Side-chain replacements in a minibinder against a bacterial transcriptional repressor

The target is a bacterial transcriptional repressor, or possibly one domain of it: MHEKSSIIGRLGDKGYRLTPQRLMILAAIEGSADHISAEEIYAQVAAKYPHVNISTVYRTLELLKRLGMVFEIDLGEGRIRYHAESSGHHHHLVCQGCNRVVYIDEATLSSLRNILLRDYAFAAELRHVGIFGLCNDCRKKSGGKGNARR

The starting design is a 69-residue minibinder: QESKRKADDAYFAAVAEFFSILDEQGSLDPFDVRVLRLIREDMEENYKDHPDYEKVMKKIDKLLEKYGQ

Folding the sequences together gives this model.
Amino acid sequence: MHEKSSIIGRLGDKGYRLTPQRLMILAAIEGSADHISAEEIYAQVAAKYPHVNISTVYRTLELLKRLGMVFEIDLGEGRIRYHAESSGHHHHLVCQGCNRVVYIDEATLSSLRNILLRDYAFAAELRHVGIFGLCNDCRKKSGGKGNARR
Amino acid sequence: QESKRKADDAYFAAVAEFFSILDEQGSLDPFDVRVLRLIREDMEENYKDHPDYEKVMKKIDKLLEKYGQ
Repeated sequence: MHEKSSIIGRLGDKGYRLTPQRLMILAAIEGSADHISAEEIYAQVAAKYPHVNISTVYRTLELLKRLGMVFEIDLGEGRIRYHAESSGHHHHLVCQGCNRVVYIDEATLSSLRNILLRDYAFAAELRHVGIFGLCNDCRKKSGGKGNARR
Repeated sequence: QESKRKADDAYFAAVAEFFSILDEQGSLDPFDVRVLRLIREDMEENYKDHPDYEKVMKKIDKLLEKYGQ
């Protein structure tokens, strides 16, 4: 059985060097309850290093995304959030009514992979799948009202 | 070898700068504690052979003990 190493251990294994600013970005992500925006990360780092450039935050996030250590959650309308890949939860449902994020297991999507291969001749690699929709509460709230334009 | 040592020394200097910021602040918030713990982990994983390793590790411990929650 293999347990996932910390983000630091995985970066070291890949030969990337950390800096205090990069560690602060990681600390902000790990300290968030669920997910965090780049702007919120920047605010935390800038409180200690006022001269930090927000571009440093975005470049670090892009690096971590490419290495599979952080993944991006789009809440819609340009509201991008980030979550550390430390728990094995790679896929999300996003409620467009209340912005709640629900983490789902890889096994939940296995039937989709099989259908894509069988019926569409496409060997899908499902990575960081975000599925937009409505949670049950939001669906019930909108279902009895006029003006539903989905 | 010399290129690696210069990069390591620059990293240790940047860590010392952060320690000075915390000393001037005179307190640690939860974010500072997380950063200190990440620095400790990085040092243990990657820098045990650096001449200033023990100094950095002792400073982290002192900061956490003096100001930690």

The site is largely helical, with a nonpolar center flanked by target Arg17 and Lys48. The binder's first helix lies across target Pro20, Met24 and Tyr49, and its second covers Ile8 and the stretch from Leu23 to Gly31. All structures and outcomes here are model predictions, untested by experiment. Each step makes replacements in the reference, the best binder so far, and they carry forward only where stated.

Step 1 is p.Ala7Glu + p.Glu41Tyr. Binder Ala7, in the first helix, grazes target Arg17, while Glu41, in the second, hydrogen-bonds to target Ser6 and rests against Ile8. Predicted affinity is about the same. Glu7 forms a salt bridge and a backbone hydrogen bond with Arg17, and Tyr41 meets target Met1, Ser5 and Ile8. The replacements may each be neutral or may offset one another.

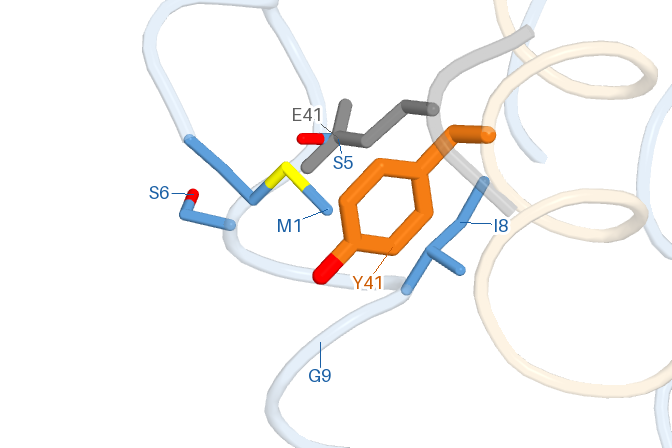
Binder p.Glu41Tyr near target Met1, Ser5, Ser6 and Ile8, with the old side chain gray, the new one orange and target residues blue. In every panel, a dashed line is a polar contact in that particular model; the text goes by what most predictions agree on, which may be fewer bonds.

Step 2 is p.Ile21Thr + p.Asp32Ser. Ile21, in the binder's first helix, contacts target Tyr49, and Asp32, in its second, forms a salt bridge with target Lys48. Predicted affinity is higher, and this design becomes the reference. Thr21 now lies against Lys48, Ser32 hardly reaches it, and binder Phe31 gains contact with target Val45. Small polar groups may fit better around the lysine, though this step cannot separate their effects.

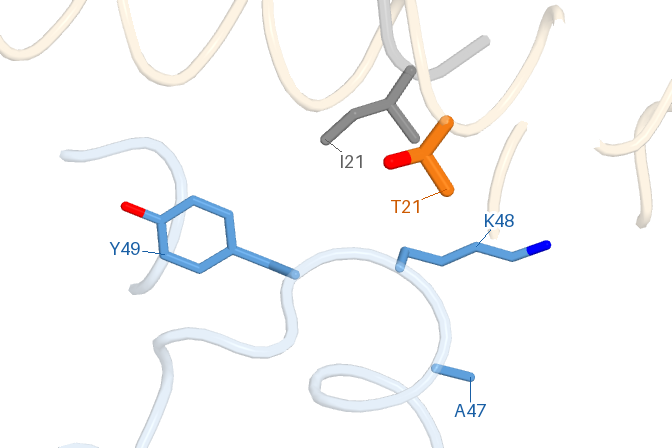
Binder p.Ile21Thr with target Ala47, Lys48 and Tyr49.

Step 3, p.Glu17Met, changes a first-helix residue that skims target Tyr49 and His51. By the model, the variant is far less likely to bind. No reliable bound arrangement emerges, a loss that the glutamate's slight contacts do not explain.

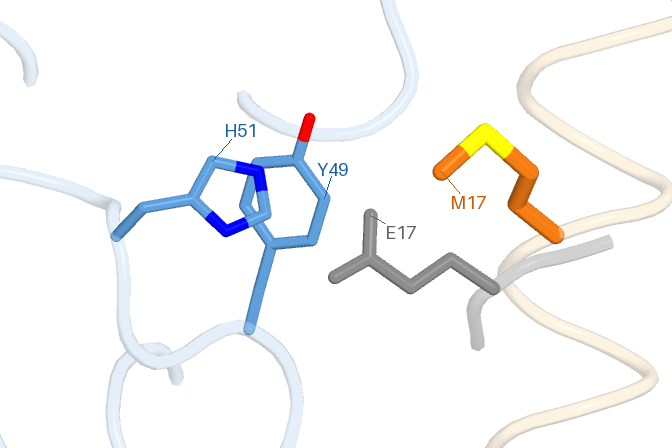
Binder p.Glu17Met with target Tyr49 and His51.

In step 4, p.Gln25Glu alters a binder loop residue that leans on target Lys48 and hydrogen-bonds to it. Predicted affinity is higher, and Glu25 joins the reference. It makes no lasting target contact, and binder Tyr11 loses contact with target Thr19. The contacts do not account for the gain, although longer-range attraction to the lysine is possible.

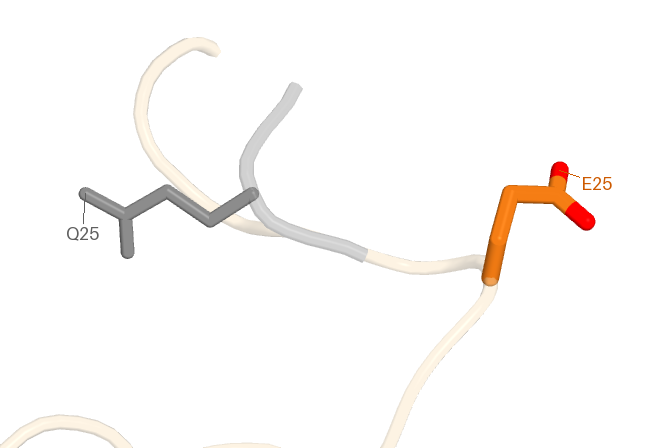
Binder p.Gln25Glu, with the old binder overlaid on the new pose and no target residue near enough to draw.

Step 5 applies p.Arg34Tyr in the second helix, where the arginine lies along target Ala27, Glu30 and Gly31. Predicted affinity is much lower. The model cannot place the binder with confidence, perhaps because a rigid, neutral ring substitutes poorly for a flexible, positive chain beside Glu30.

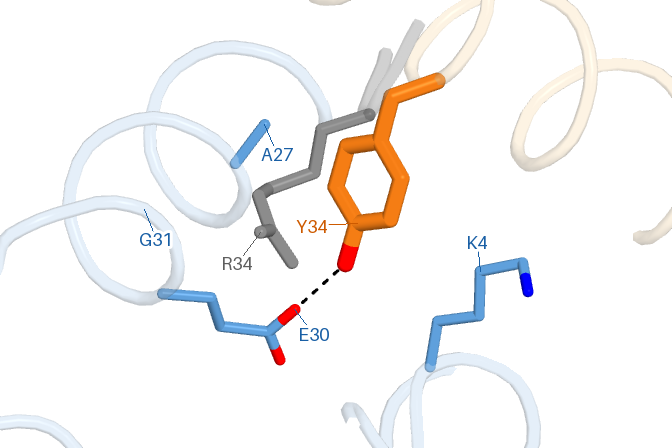
Binder p.Arg34Tyr with target Ala27, Glu30 and Gly31.

Step 6, p.Thr21Ile, restores the starting residue where threonine contacts target Lys48. This design is far less likely to bind, by the model. Ile21 only brushes the lysine, although binder Glu25 gains a salt bridge to it. Threonine therefore matters in this background, possibly because its smaller, polar side chain sits more easily beside a charged group.

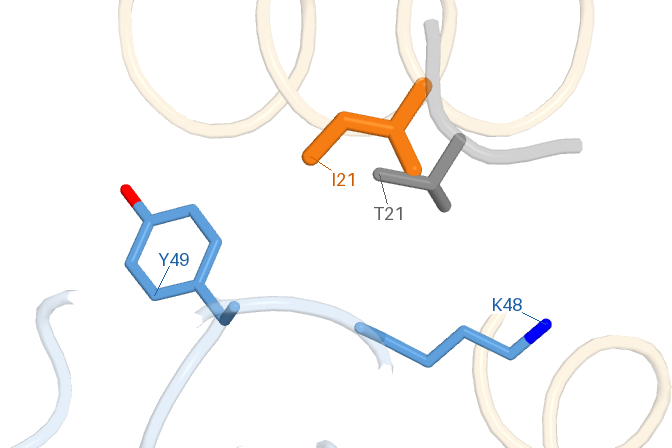
Binder p.Thr21Ile with target Lys48 and Tyr49.

Step 7, p.Asp29Asn, neutralizes a binder loop residue that forms a salt bridge with target Lys48. Predicted affinity is essentially unchanged. Asn29 hydrogen-bonds to target Glu30 in a different binding pose, which may compensate for the missing bridge.

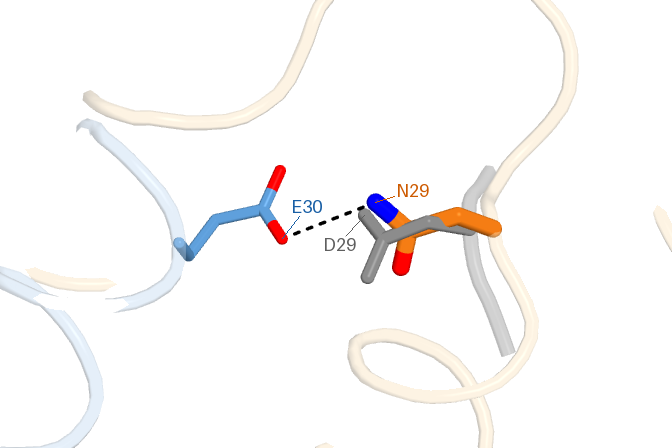
Binder p.Asp29Asn with target Glu30, the old binder overlaid on the new pose.

Step 8 is p.Phe31Asp. This second-helix ring sits among target Met24, Ala27, Ala28, Gln44, Val45 and Lys48. Predicted affinity is far lower, and no convincing complex forms. A short carboxylate probably leaves this mostly nonpolar pocket unfilled and is costly to remove from water.

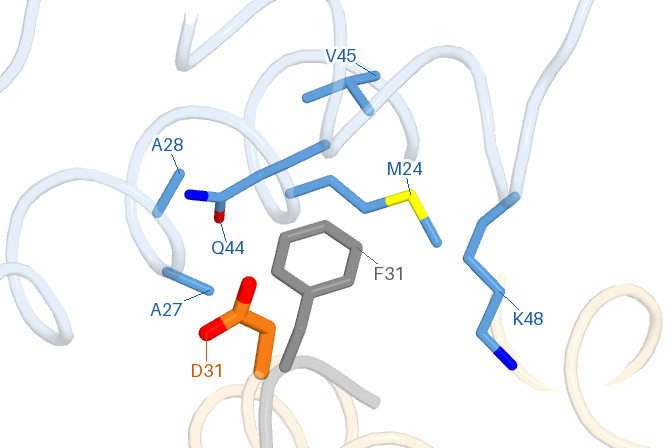
Binder p.Phe31Asp with target Met24, Ala27, Ala28, Gln44, Val45 and Lys48.

In step 9, p.Leu38Phe enlarges a second-helix residue that touches target Ile8, Leu26 and Ala27. The model finds the variant less likely to bind. Phe38 keeps Leu26 and Ala27 and reaches target Leu23 and Glu30 but loses Ile8, suggesting that shape matters here as well as hydrophobicity.

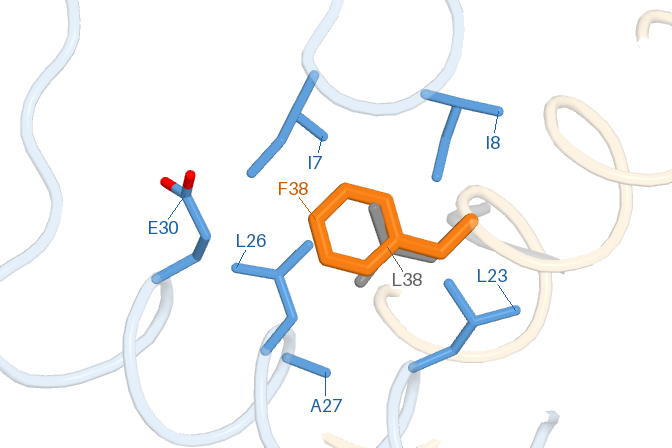
Binder p.Leu38Phe with target Ile8, Leu23, Leu26, Ala27 and Glu30.

Step 10, p.Glu41His, replaces the glutamate that contacts target Ser6 and Ile8. Predicted affinity is much lower. His41 has no stable partner, the pose shifts, and binder Tyr11 leaves target Pro20. Since the tyrosine in step 1 retains Ile8, losing that contact is a plausible cause.

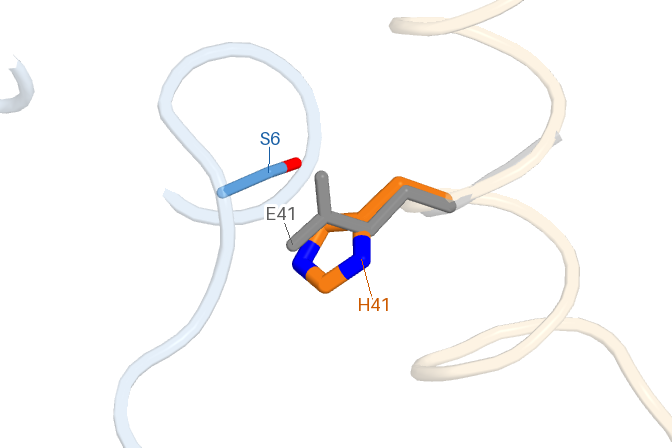
Binder p.Glu41His with target Ser6, the old binder overlaid on the new pose.

Step 11 combines p.Glu17Met + p.Glu41Pro. In the reference, Glu17 rests on target Tyr49, and Glu41 meets target Ser6 and Ile8. By the model, binding is far less likely. Met17 contacts target Tyr49 and His51, while Pro41 scarcely reaches Ile8. Proline may distort the helix, but Met17 alone is already unfavorable in step 3, so the loss cannot be apportioned.

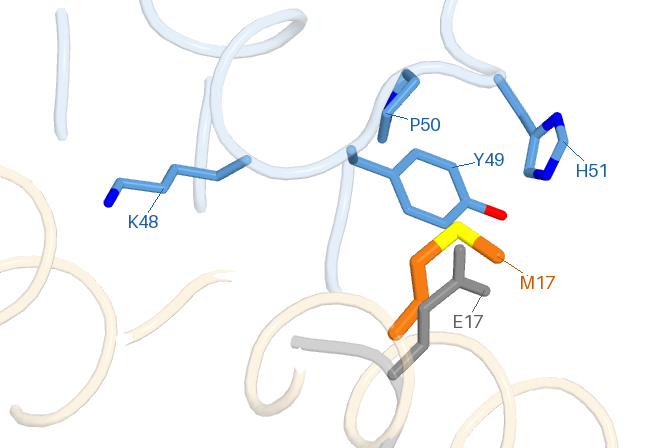
Binder p.Glu17Met with target Lys48, Tyr49, Pro50 and His51.

Step 12 is p.Ser20Thr + p.Glu25Gln. Neither binder Ser20, in the first helix, nor Glu25 touches the target consistently. Predicted affinity is far lower. Thr20 also lacks a partner, while Gln25 hydrogen-bonds to target Lys48 and the backbone of Ala47. The direction agrees with the preference for glutamate in step 4, though threonine, a poor helix former, may contribute.

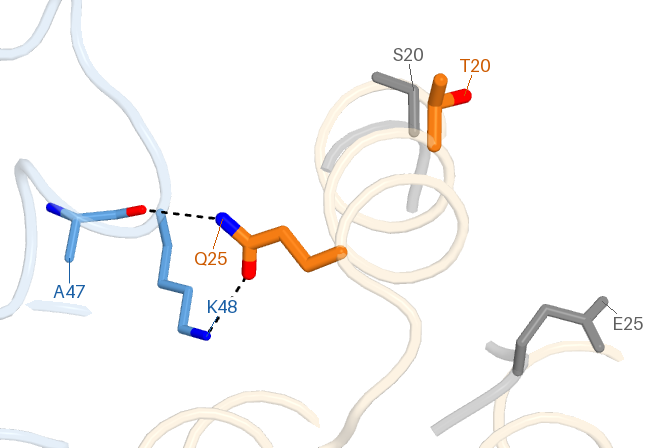
Binder p.Ser20Thr + p.Glu25Gln with target Ala47 and Lys48, the old binder overlaid on the new pose.

Step 13, p.Val15Ile, adds one carbon to a first-helix residue resting on target Pro20. The variant is much less likely to bind, by the model. Ile15 makes only glancing contact with Pro20, so the longer branch may fit poorly, though the contacts hardly explain so large an effect.

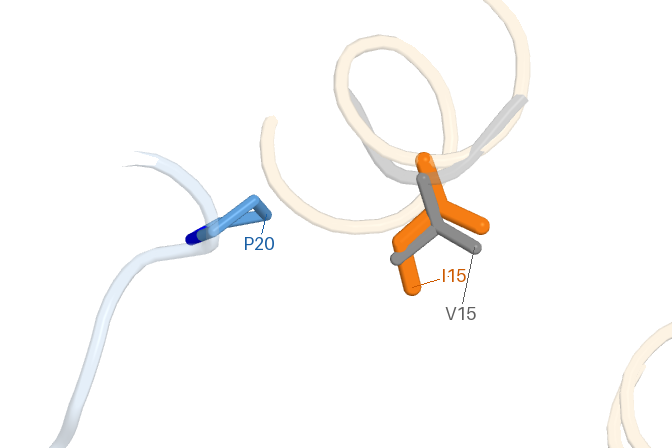
Binder p.Val15Ile with target Pro20.

Step 14, p.Arg34Asn, shortens the side chain that spans target Ala27, Glu30 and Gly31. Predicted affinity is far lower. Asn34 retains only Ala27. Together with the tyrosine result, this suggests a need for flexible reach, positive charge or both.

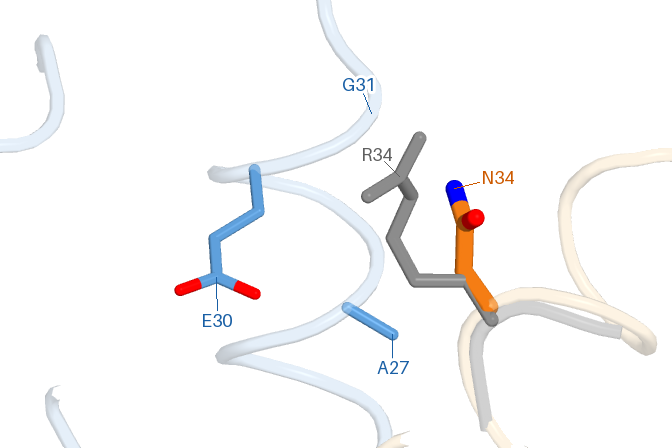
Binder p.Arg34Asn with target Ala27, Glu30 and Gly31.

In step 15, p.Leu38Ala trims the leucine lying against target Ile8, Leu26 and Ala27. The model rates binding as far less likely and finds no dependable pose. Alanine presumably leaves a gap in a patch that leucine fits better than either the smaller or the larger substitute.

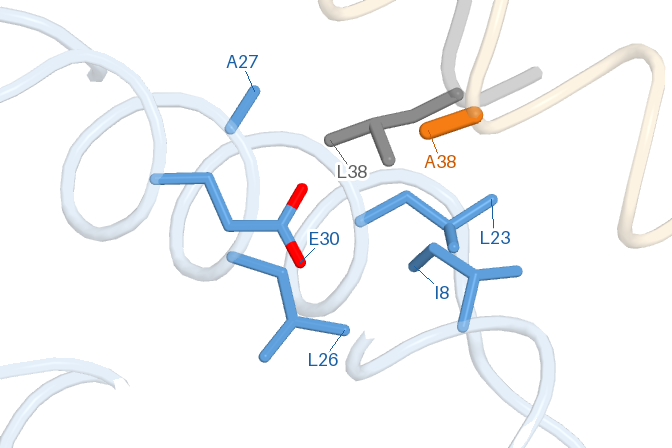
Binder p.Leu38Ala with target Ile8, Leu23, Leu26 and Ala27.

Step 16, p.Glu45Ala, replaces a second-helix glutamate that forms a salt bridge with target Lys4. Predicted affinity stays about level. Ala45 has no persistent contact, while binder Tyr11 and Phe18 pick up target Thr19 and Lys48, respectively. The bridge may be worth little, or these contacts may offset its loss.

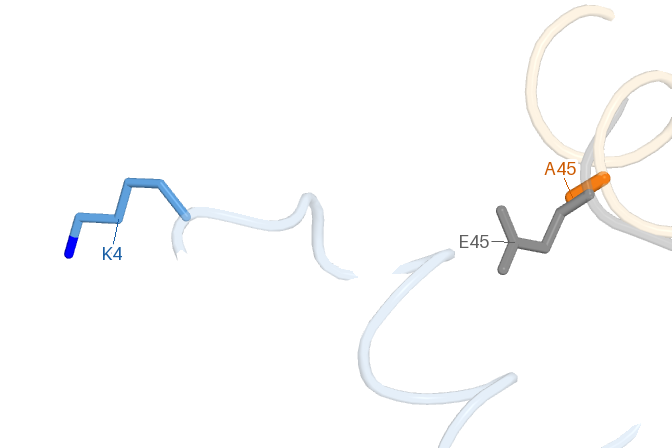
Binder p.Glu45Ala with target Lys4.

Step 17, p.Glu41Met, puts a nonpolar chain where glutamate meets target Ser6 and Ile8. By the model, the variant is about as likely to bind as the reference. Met41 keeps the Ile8 contact without the hydrogen bond, supporting the inference that packing matters more at this position.

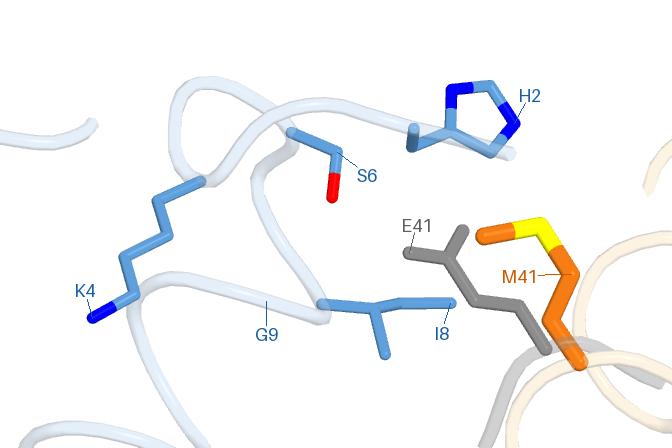
Binder p.Glu41Met with target Lys4, Ser6, Ile8 and Gly9.

Step 18, p.Asp42Ser, changes a second-helix aspartate lying against target Ile8 and Leu23. Predicted affinity is higher, and the variant becomes the reference. Ser42 only lightly touches target Ile8, Leu18 and Leu23, so the benefit probably comes from removing a charge from nonpolar surroundings.

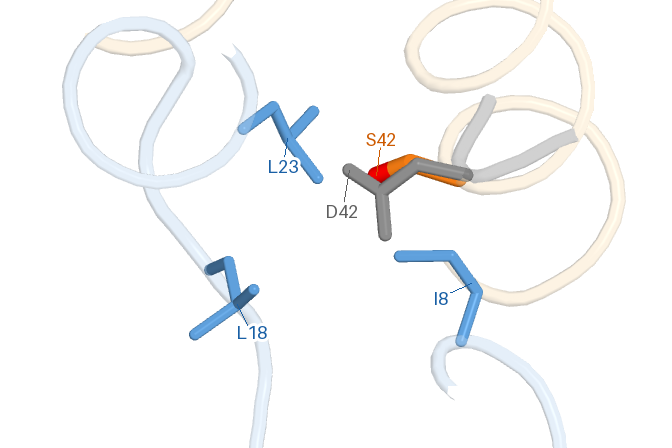
Binder p.Asp42Ser with target Ile8, Leu18 and Leu23.

The best design overall carries p.Ile21Thr + p.Gln25Glu + p.Asp32Ser + p.Asp42Ser. Its predicted affinity is far higher than that of the starting design, and its interface is modelled with confidence.

Its sequence is: QESKRKADDAYFAAVAEFFSTLDEEGSLDPFSVRVLRLIRESMEENYKDHPDYEKVMKKIDKLLEKYGQ

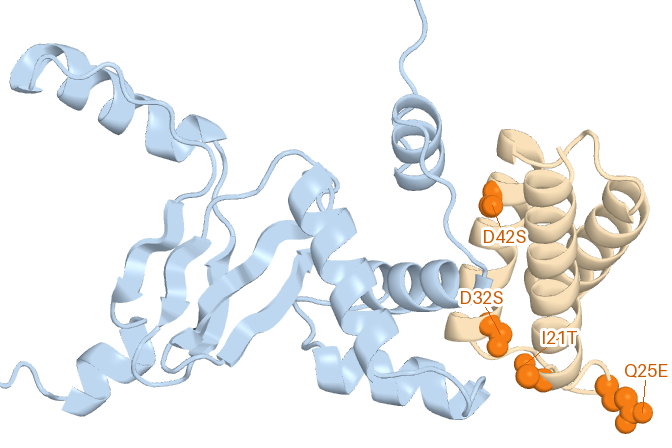
The whole final complex, with the target pale blue, the binder pale orange and side chains that differ from the start as orange spheres.

The predictions favor a closely fitted nonpolar center: an aromatic ring at binder position 31 among target Met24, Ala28 and Val45, leucine at 38 beside target Ile8 and Leu26, and valine at 15 near target Pro20. Binder Tyr11, Ala14, Phe18 and Val35 also cover this center, and Asp8 pairs with target Arg17, but none of these is varied. The model prefers the long, positive arginine at binder position 34 and a side chain at 41 that reaches target Ile8, such as glutamate or methionine.

Around that center, the predictions favor small, neutral, polar residues at binder positions 21 and 42, and glutamate at 17 and 25. Ser32 is compatible, though never assessed alone. They disfavor carboxylates at 31 and 42, a size change at 38, isoleucine at 15 or 21, and histidine at 41. Added hydrogen bonds and salt bridges at the rim are, by themselves, a poor guide to predicted affinity.